The binder covered a patch of an XRE family transcriptional regulator from Paenibacillaceae where lysine and arginine side chains lay beside a stretch of smaller, uncharged residues, mostly on helices.

The target sequence was: MKVTIKAARVNSGMKSKDVAKALGLSANGYCRKENGHNKFYIDEIAQLSRMFKVPFENFFEAECLYKTQ

The starting design, an 80-residue helical minibinder, was: SKELEAEVDRVISYLVYEAEDEEILKSEAKKFVKKNIGRKKLIYAVIETFKEMGKESDDDDKEEFGKMAKTVEEVYEEAQ

The predicted pose of the binder on its target:
């Protein structure tokens, strides 16, 4: 099952500023990544997986999962 | 420019992290505007960036970032 980082954050009850601070990103920099204007690095996604308690593979590109359908 | 974008990002983060309530937000926005009164491009870029962050949000962040944009905008209008 695929989950967006924004959906996982909202579900966790965390504000974007708190997640940005935890990742060492500027508040705007995090928002740009969360909204798809920039990409997250793999280590950032790994940290988000731990923070939001969502399996890392659930954040993977739908393109990869698309080929199995 | 890259320097302006980086400066905007620093200001945005400062206001977001320091503005725990509306009174503190207004006070910090006043300091920012007063310090930078002759730098219209920087001040407008900060306002527009907050507006964009709010527009793209679909949770409590929408109201918070929208409020931040409005506060800086109002403080700037008062200072001119």
């Amino acid at each position: 099952m695929k989950v967006t980082i924004k959906a996982a954050r909202v579900n966790s009850g965390m504000k974007s500023k708190d997640v940005a601070k935890a990742l060492g990103l500027s508040a705007n920099g995090y928002c740009r990544k969360e909204n798809g204007h920039n990409k997250f690095y793999i280590d950032e996604i790994a940290q988000l997986s731990r923070m939001f308690k969502v399996p890392f593979e659930n954040f993977f590109e739908a393109e990869c999962l698309y080929k199995t359908q | 420019s890259k320097e302006l974008e980086a400066e905007v990002d620093r200001v945005i983060s400062y206001l977001v992290y320091e503005a725990e309530d509306e009174e503190i937000l207004k006070s910090e926005a006043k300091k920012f505007v007063k310090k930078n009164i002759g730098r219209k491009k920087l001040i407008y870029a900060v306002i527009e960036t907050f507006k964009e962050m709010g527009k793209e949000s679909d949770d409590d962040d929408k109201e918070e970032f929208g409020k931040m944009a409005k506060t800086v905008e109002e403080v700037y209008e008062e200072a001119q």

Every structure and binding outcome described here came from computation, and none from experiment.

In the starting model, binder helix 1 lay against target Lys17, Lys21 and the segment from Leu25 to Asn28. Helix 3 ran from target Ala27 and Asn28 towards Asn35, His37 and Lys6, while the following loop and helix 4 faced target Arg9, Val10, Lys15, Ser16 and Cys31. Each candidate was made from, and compared with, the best design so far, which I call the parent.

When Y17N and D59E were introduced into the starting design, predicted binding was weakened. Binder Tyr17, on helix 1, had rested against target Lys17 and Lys21 and hydrogen-bonded to the Leu25 backbone, whereas asparagine only grazed Lys17. In the binder's loop, Glu59 gave up the aspartate's salt bridge to target Arg9 and its contact with Val10. Binder Asp58 took over both, but came close to the like charge of target Glu34. Either mutation could have been responsible, and neither was kept.

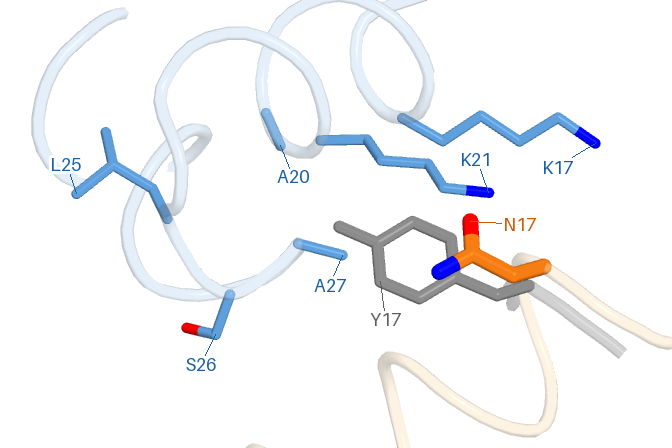
Y17N is shown with the old side chain in gray, the new one in orange, and target residues including Lys17, Lys21 and Leu25 in blue. Only one of the repeated predictions is pictured each time, with dashes for its possible hydrogen bonds; only those that persist from model to model count as bonds in the text.

Carrying D9H and S13N, the binder was predicted to attach far less firmly. On helix 1, Asp9 had hydrogen-bonded to target Asn28, and Ser13 to the backbone of target Ala27. Larger side chains may have upset this close polar fit, but the candidate could not be placed reliably on the target.

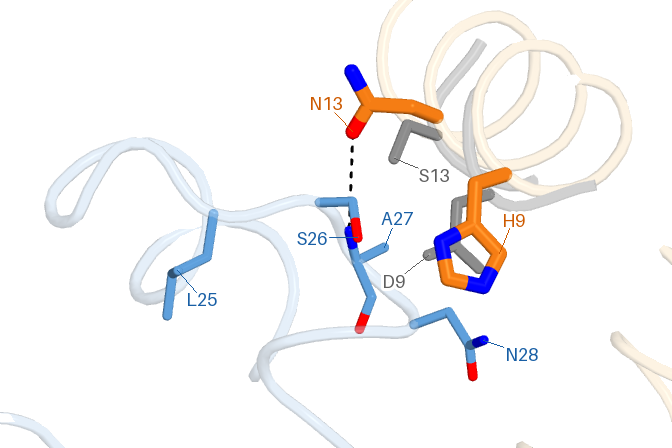
S13N and D9H are shown beside target Leu25, Ser26, Ala27 and Asn28.

In the T49Q variant, computed recognition of the target was poorer than in the parent. Binder Thr49, on helix 3, had sat against target Asn28. No dependable pose emerged with glutamine, so I can only infer that a compact, branched side chain fitted there better than a long, flexible one.

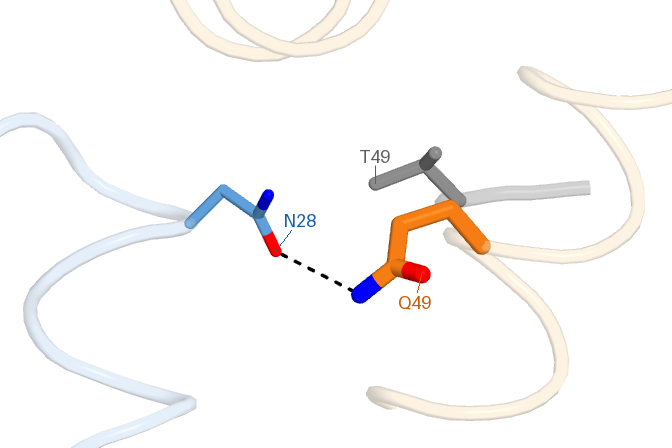
T49Q is shown next to target Asn28.

The variant with D9H and E56Q was predicted to engage the target far less strongly than the parent did. Binder Glu56, on helix 3, had lain against target Asn35 and His37, hydrogen-bonding to His37 and, through its own backbone, to Lys6. The mutations removed negative charge both there and at binder Asp9, the partner of target Asn28. With the new binding mode uncertain, their effects could not be separated.

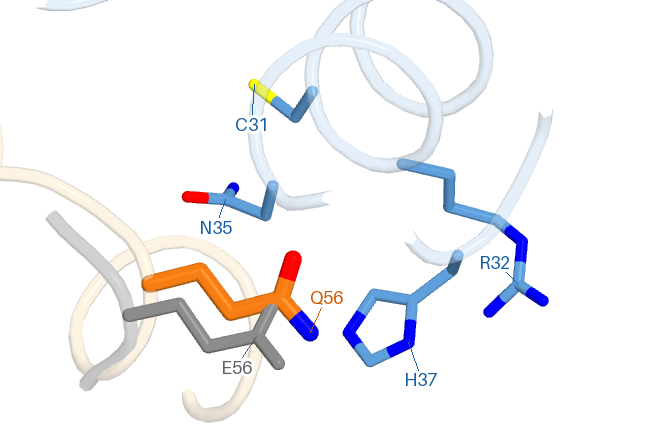
E56Q is laid onto the parent's pose, near target Cys31, Arg32, Asn35 and His37.

When S13Q and E64A were put into the parent, modelled binding was greatly weakened. Alanine could not keep the salt bridge from binder Glu64, on helix 4, to target Lys15, and glutamine was perhaps too long to replace Ser13 at the backbone of target Ala27. The model gave no trustworthy arrangement in which to check either idea.

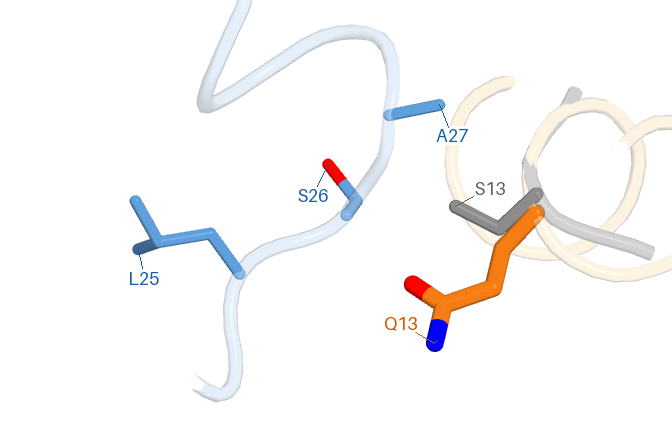
S13Q is shown with target Leu25, Ser26 and Ala27.

With D61N alone, the binder was expected to hold the target far less firmly. Binder Asp61, on helix 4, had formed a salt bridge with target Arg9 and hydrogen bonds to the backbone and side chain of Ser16. Asparagine has almost the same shape but no charge, and it left the complex poorly defined. That suggested the carboxylate itself was what this site needed.

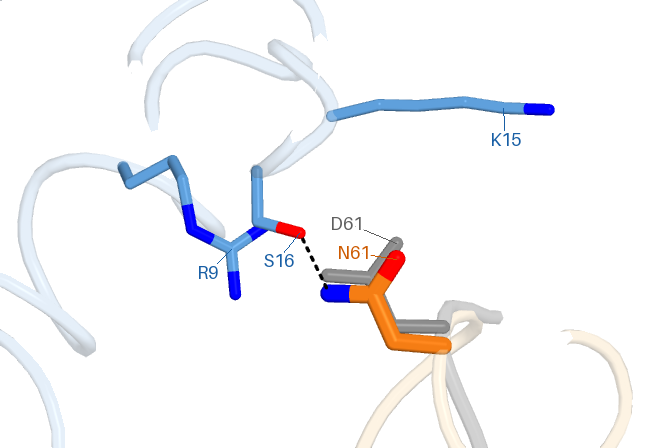
D61N is shown among target Arg9, Lys15 and Ser16.

In the candidate with D9F and E64L, predicted recognition was much poorer than in the parent. Hydrophobic side chains replaced the binder's hydrogen-bond partner for target Asn28 and its counter-charge for Lys15. Neither could offer the same polar chemistry, a plausible reason for the loss, although no reliable pose showed where they went.

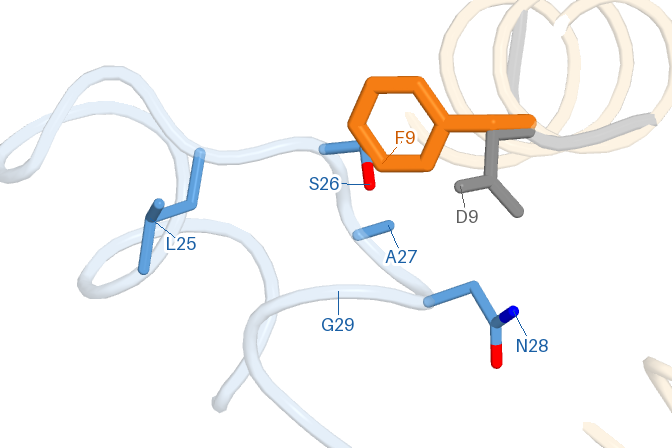
D9F is laid onto the parent's pose, beside the target segment from Leu25 to Gly29.

The S13D variant engaged the target far more strongly than the parent did, by the computed estimate. Binder Asp13 kept the hydrogen bond to the backbone of target Ala27 and added packing against Ser26. These residues lie where a target loop enters a helix, and exposed backbone amides at such a site tend to favor a short, negatively charged side chain, which probably explained the gain. Elsewhere, binder Met53 reached target Cys31, binder Val16 left Ala27, and the hydrogen bond from binder Tyr17 moved from the backbone of target Leu25 to that of Lys17. This candidate became the parent.

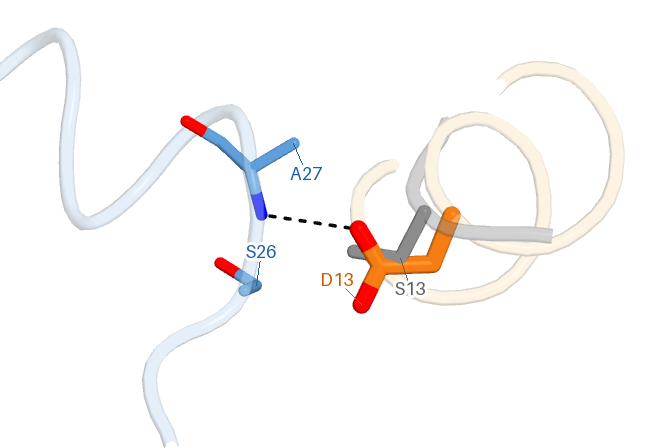
S13D is shown beside target Ser26 and Ala27.

When Y17Q and E56S were introduced into this new parent, predicted binding was weakened. Binder Gln17 lost the tyrosine's hold on target Lys17 and Lys21, and the short Ser56 lost His37 and only brushed Lys6 and Asn35. Binder Asp61 also gave up its bond to the backbone of target Ser16 and came near the like-charged Glu34, so the cost may have been spread across the interface.

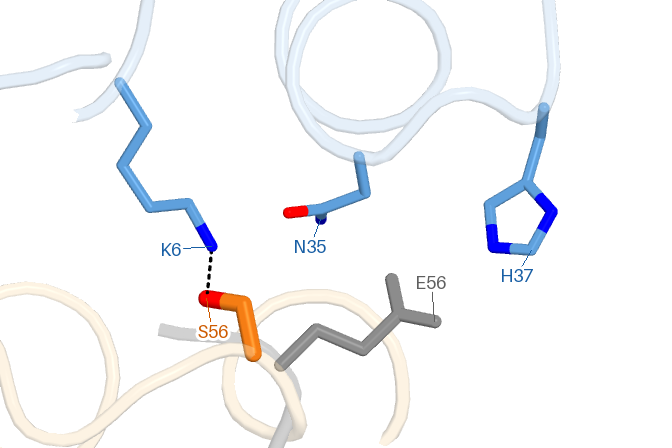
E56S is shown with target Lys6, Asn35 and His37.

Carrying Y17L and Y44F, the binder was computed to attach much less firmly. Binder Leu17 kept neither the packing against target Lys17 and Lys21 nor the backbone hydrogen bond, suggesting that hydrophobicity alone was not enough there. Binder position 44, on helix 3, made no lasting contact as either residue, and the contacts did not fully account for so large a drop.

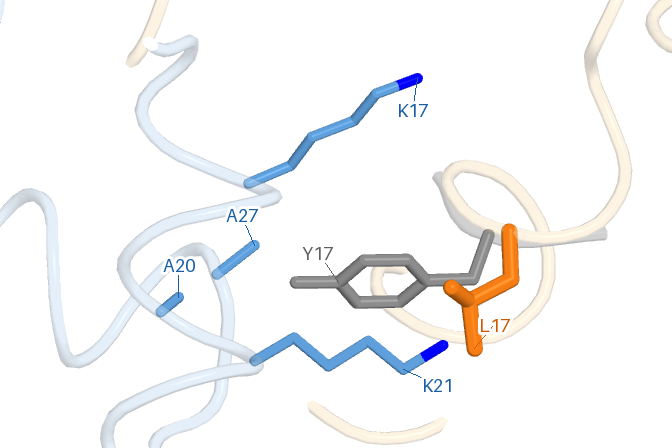
Y17L is shown near target Lys17, Ala20, Lys21 and Ala27.

In the variant with D13G and F65S, modelled recognition was far poorer than in the parent. Glycine removed the binder side chain that had met target Ser26 and Ala27, and may also have loosened helix 1. Serine removed the helix 4 ring that had leaned on target Cys31. With both gone, the binder found no convincing position on the target.

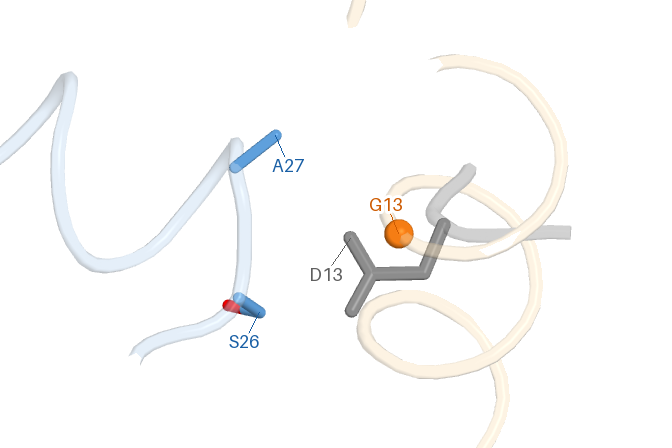
D13G is shown next to target Ser26 and Ala27.

The F65I variant was predicted to engage the target less strongly than the parent did. Binder Ile65 no longer held contact with target Cys31, probably because a beta-branched side chain lacks the reach and flat face of phenylalanine. Binder Asp58 also displaced Asp59 at target Arg9 and Val10, again approaching Glu34.

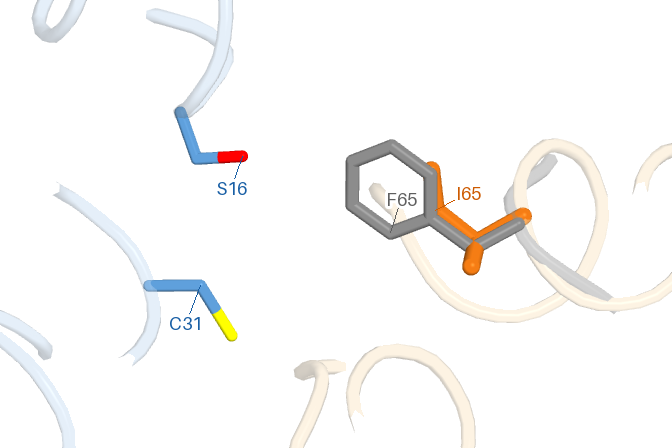
F65I is shown with target Ser16 and Cys31.

When D13S and Y17F were made together, computed binding was weakened. Binder Ser13 still bonded to the backbone of target Ala27 but lost the packing on Ser26. Binder Phe17, lacking a hydroxyl, lost its hydrogen bond yet lay against target Lys17, Ala20, Lys21 and Ala27, and binder Val16 regained Ala27. Since D13S undid the earlier gain, it was the likelier cause.

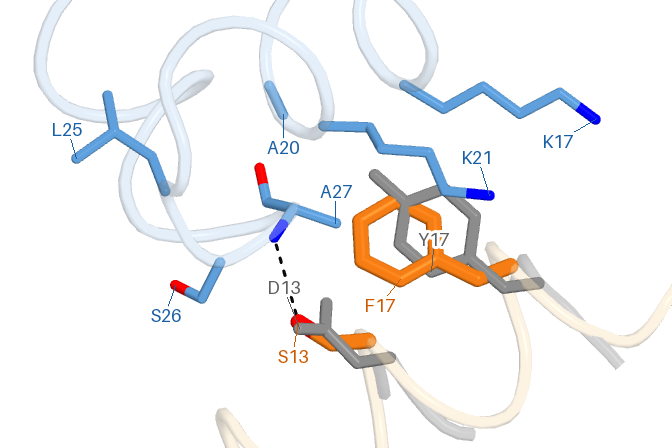
Y17F and D13S are shown with target residues including Lys17, Lys21, Ser26 and Ala27.

Carrying E52Q and D60S, the binder was predicted to attach more firmly. On helix 3, Glu52 had only skimmed target His37, and Gln52 made no stable contact. On helix 4, Asp60 had been free of the target, and Ser60 just brushed Lys15. These marginal contacts did not explain the gain, though trimming charge from a very acidic stretch may have eased repulsion within the binder. Both mutations joined S13D in the parent.

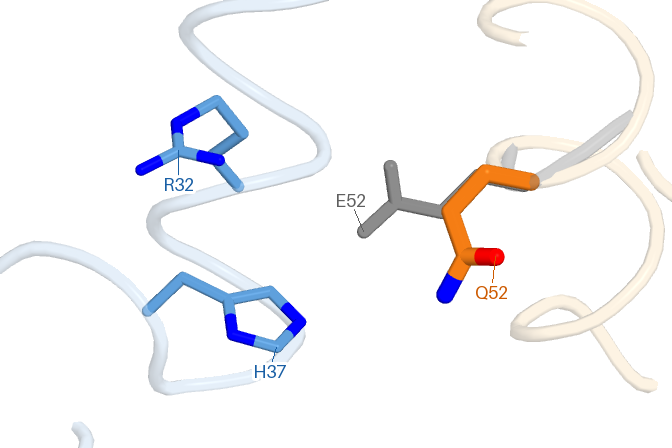
E52Q is shown near target Arg32 and His37.

In the candidate with V16K and E64K, predicted recognition was far poorer than in the parent. Binder Val16, on helix 1, had rested on target Lys17, and binder Glu64 had paired with target Lys15. Each mutation put a positive charge at a position that had faced a lysine, so repulsion was a reasonable explanation, although the pose was too uncertain to show it.

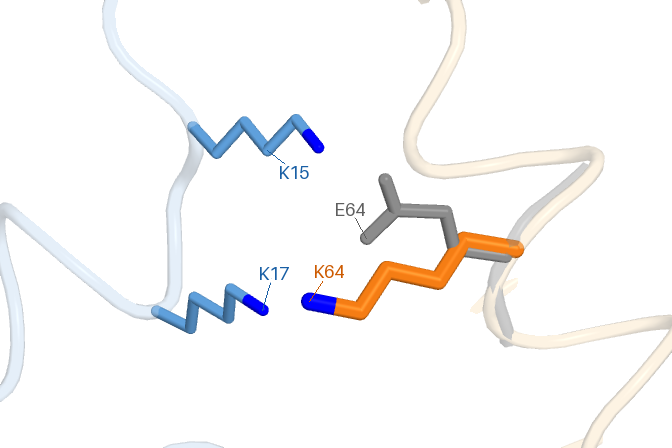
E64K is laid onto the parent's pose, with target Lys15 and Lys17.

The variant with Y17E and M68V engaged the target, as modelled, about as strongly as the parent did. Binder Glu17 traded the tyrosine's packing and hydrogen bond for a salt bridge to target Lys21, while position 68 on helix 4 stayed out of steady contact. New hydrogen bonds linked binder Asp9 to target Ser26 and the binder's Val16 backbone to target Lys17, and binder Glu20 paired with target Lys15. These polar gains may have offset the lost ring. The parent was retained.

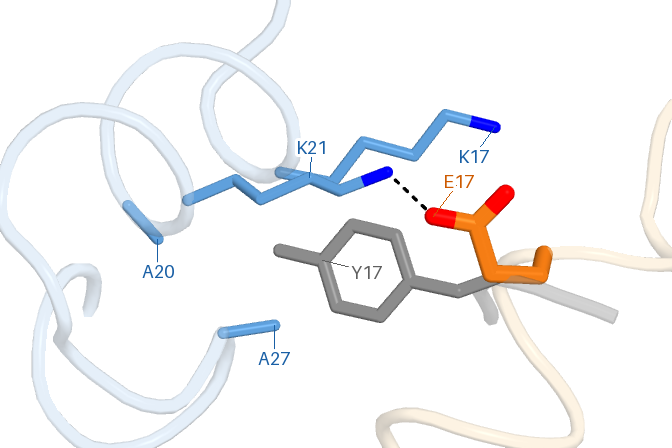
Y17E is shown beside target Lys17, Ala20, Lys21 and Ala27.

When G54A and D59G were introduced into the parent, predicted binding was improved. The contacts offered no explanation, since binder position 54 had no steady target partner before or after, and Gly59 lost the salt bridge to target Arg9 and the packing on Val10. Alanine may have stabilized helix 3, or glycine may have let the loop turn more easily, but neither was tested alone. Both were carried forward.

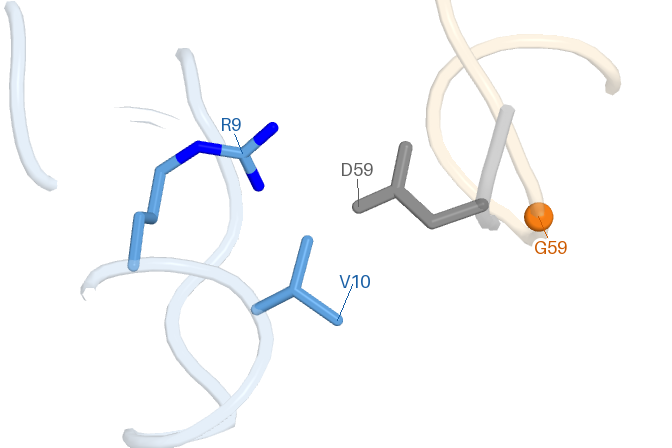
D59G is shown with target Arg9 and Val10.

Bearing F65M, the binder was expected to attach less firmly. Binder Met65 failed to maintain the contact with target Cys31, and binder Val16 slipped off target Ala27, which it had touched in this parent. Methionine is hydrophobic and fairly long, so together with the isoleucine result this pointed to a need for the broad, rigid ring.

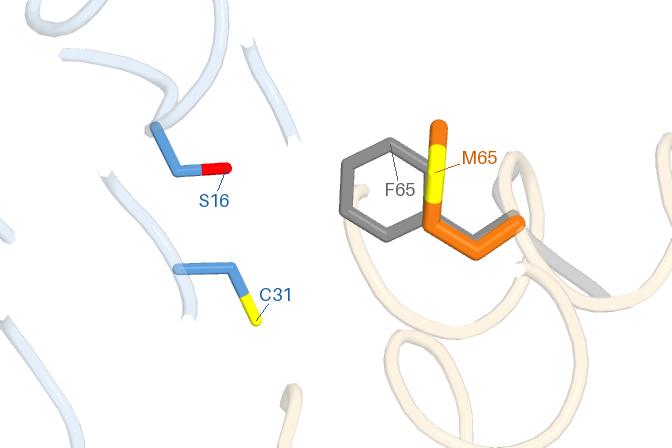
F65M is shown near target Ser16 and Cys31.

In the variant with Y17F and Y44E, computed recognition was about equal to the parent's. Binder Phe17 kept the packing against target Lys17 and Lys21 without the hydrogen bond, and Glu44, like the tyrosine before it, had no lasting target contact. Binder Asp58 gained a salt bridge to target Lys6, while binder Asp9 lost its packing on target Ser26 and Glu64 its salt bridge to Lys17. The hydroxyl of binder Tyr17 thus seemed dispensable, unless other changes masked its loss. Neither mutation was kept.

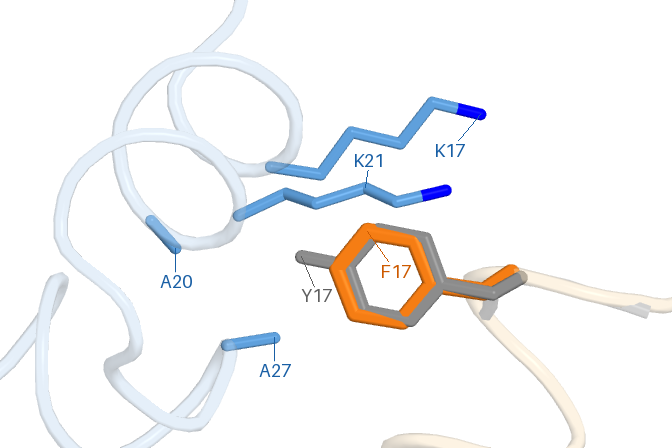
Y17F is shown with target Lys17, Ala20, Lys21 and Ala27.

The best design overall carried S13D, E52Q, G54A, D59G and D60S. Its interface was modelled with confidence, and it was predicted to bind far better than the starting design.

Its sequence was: SKELEAEVDRVIDYLVYEAEDEEILKSEAKKFVKKNIGRKKLIYAVIETFKQMAKESDGSDKEEFGKMAKTVEEVYEEAQ

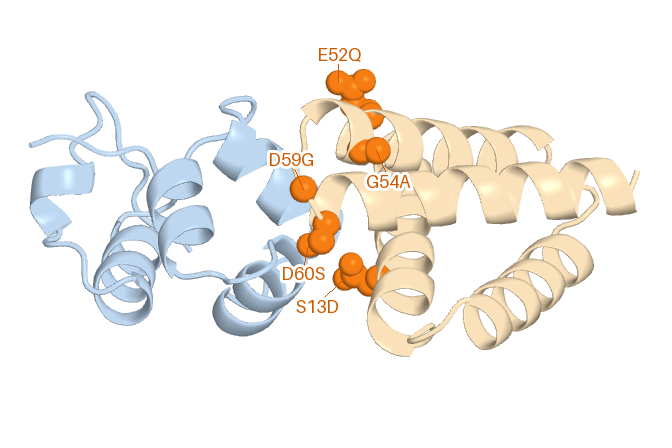
The whole final complex is shown with the target in pale blue, the binder in pale orange, and the side chains that differ from the start as orange spheres.

The predictions most clearly favored short carboxylates at binder positions 13 and 61, each supported by a single mutation with a large effect. Asp13 met the start of a target helix at Ser26 and Ala27, and Asp61 linked target Arg9 and Ser16. Single mutations also favored a phenylalanine ring at binder position 65, against target Cys31, and a compact threonine at 49, against Asn28. Binder Met53 covered target Ala27, Asn28 and Cys31 but was never varied.

On the less direct evidence of paired mutations, the predictions favored keeping binder Asp9 for target Asn28, Val16 for Lys17 and Ala27, Glu56 for His37, and Glu64 for Lys15 and Lys17. Binder position 17 seemed to need a side chain that reached target Lys21, whether an aromatic ring or a glutamate. Acidity was not needed everywhere, as the binder improved in the models while shedding it at 52, 59 and 60. The changes to avoid, by these predictions, were neutralizing the well-placed carboxylates, setting lysines opposite the target's own, and replacing the interface's aromatic rings with aliphatic or uncharged polar side chains.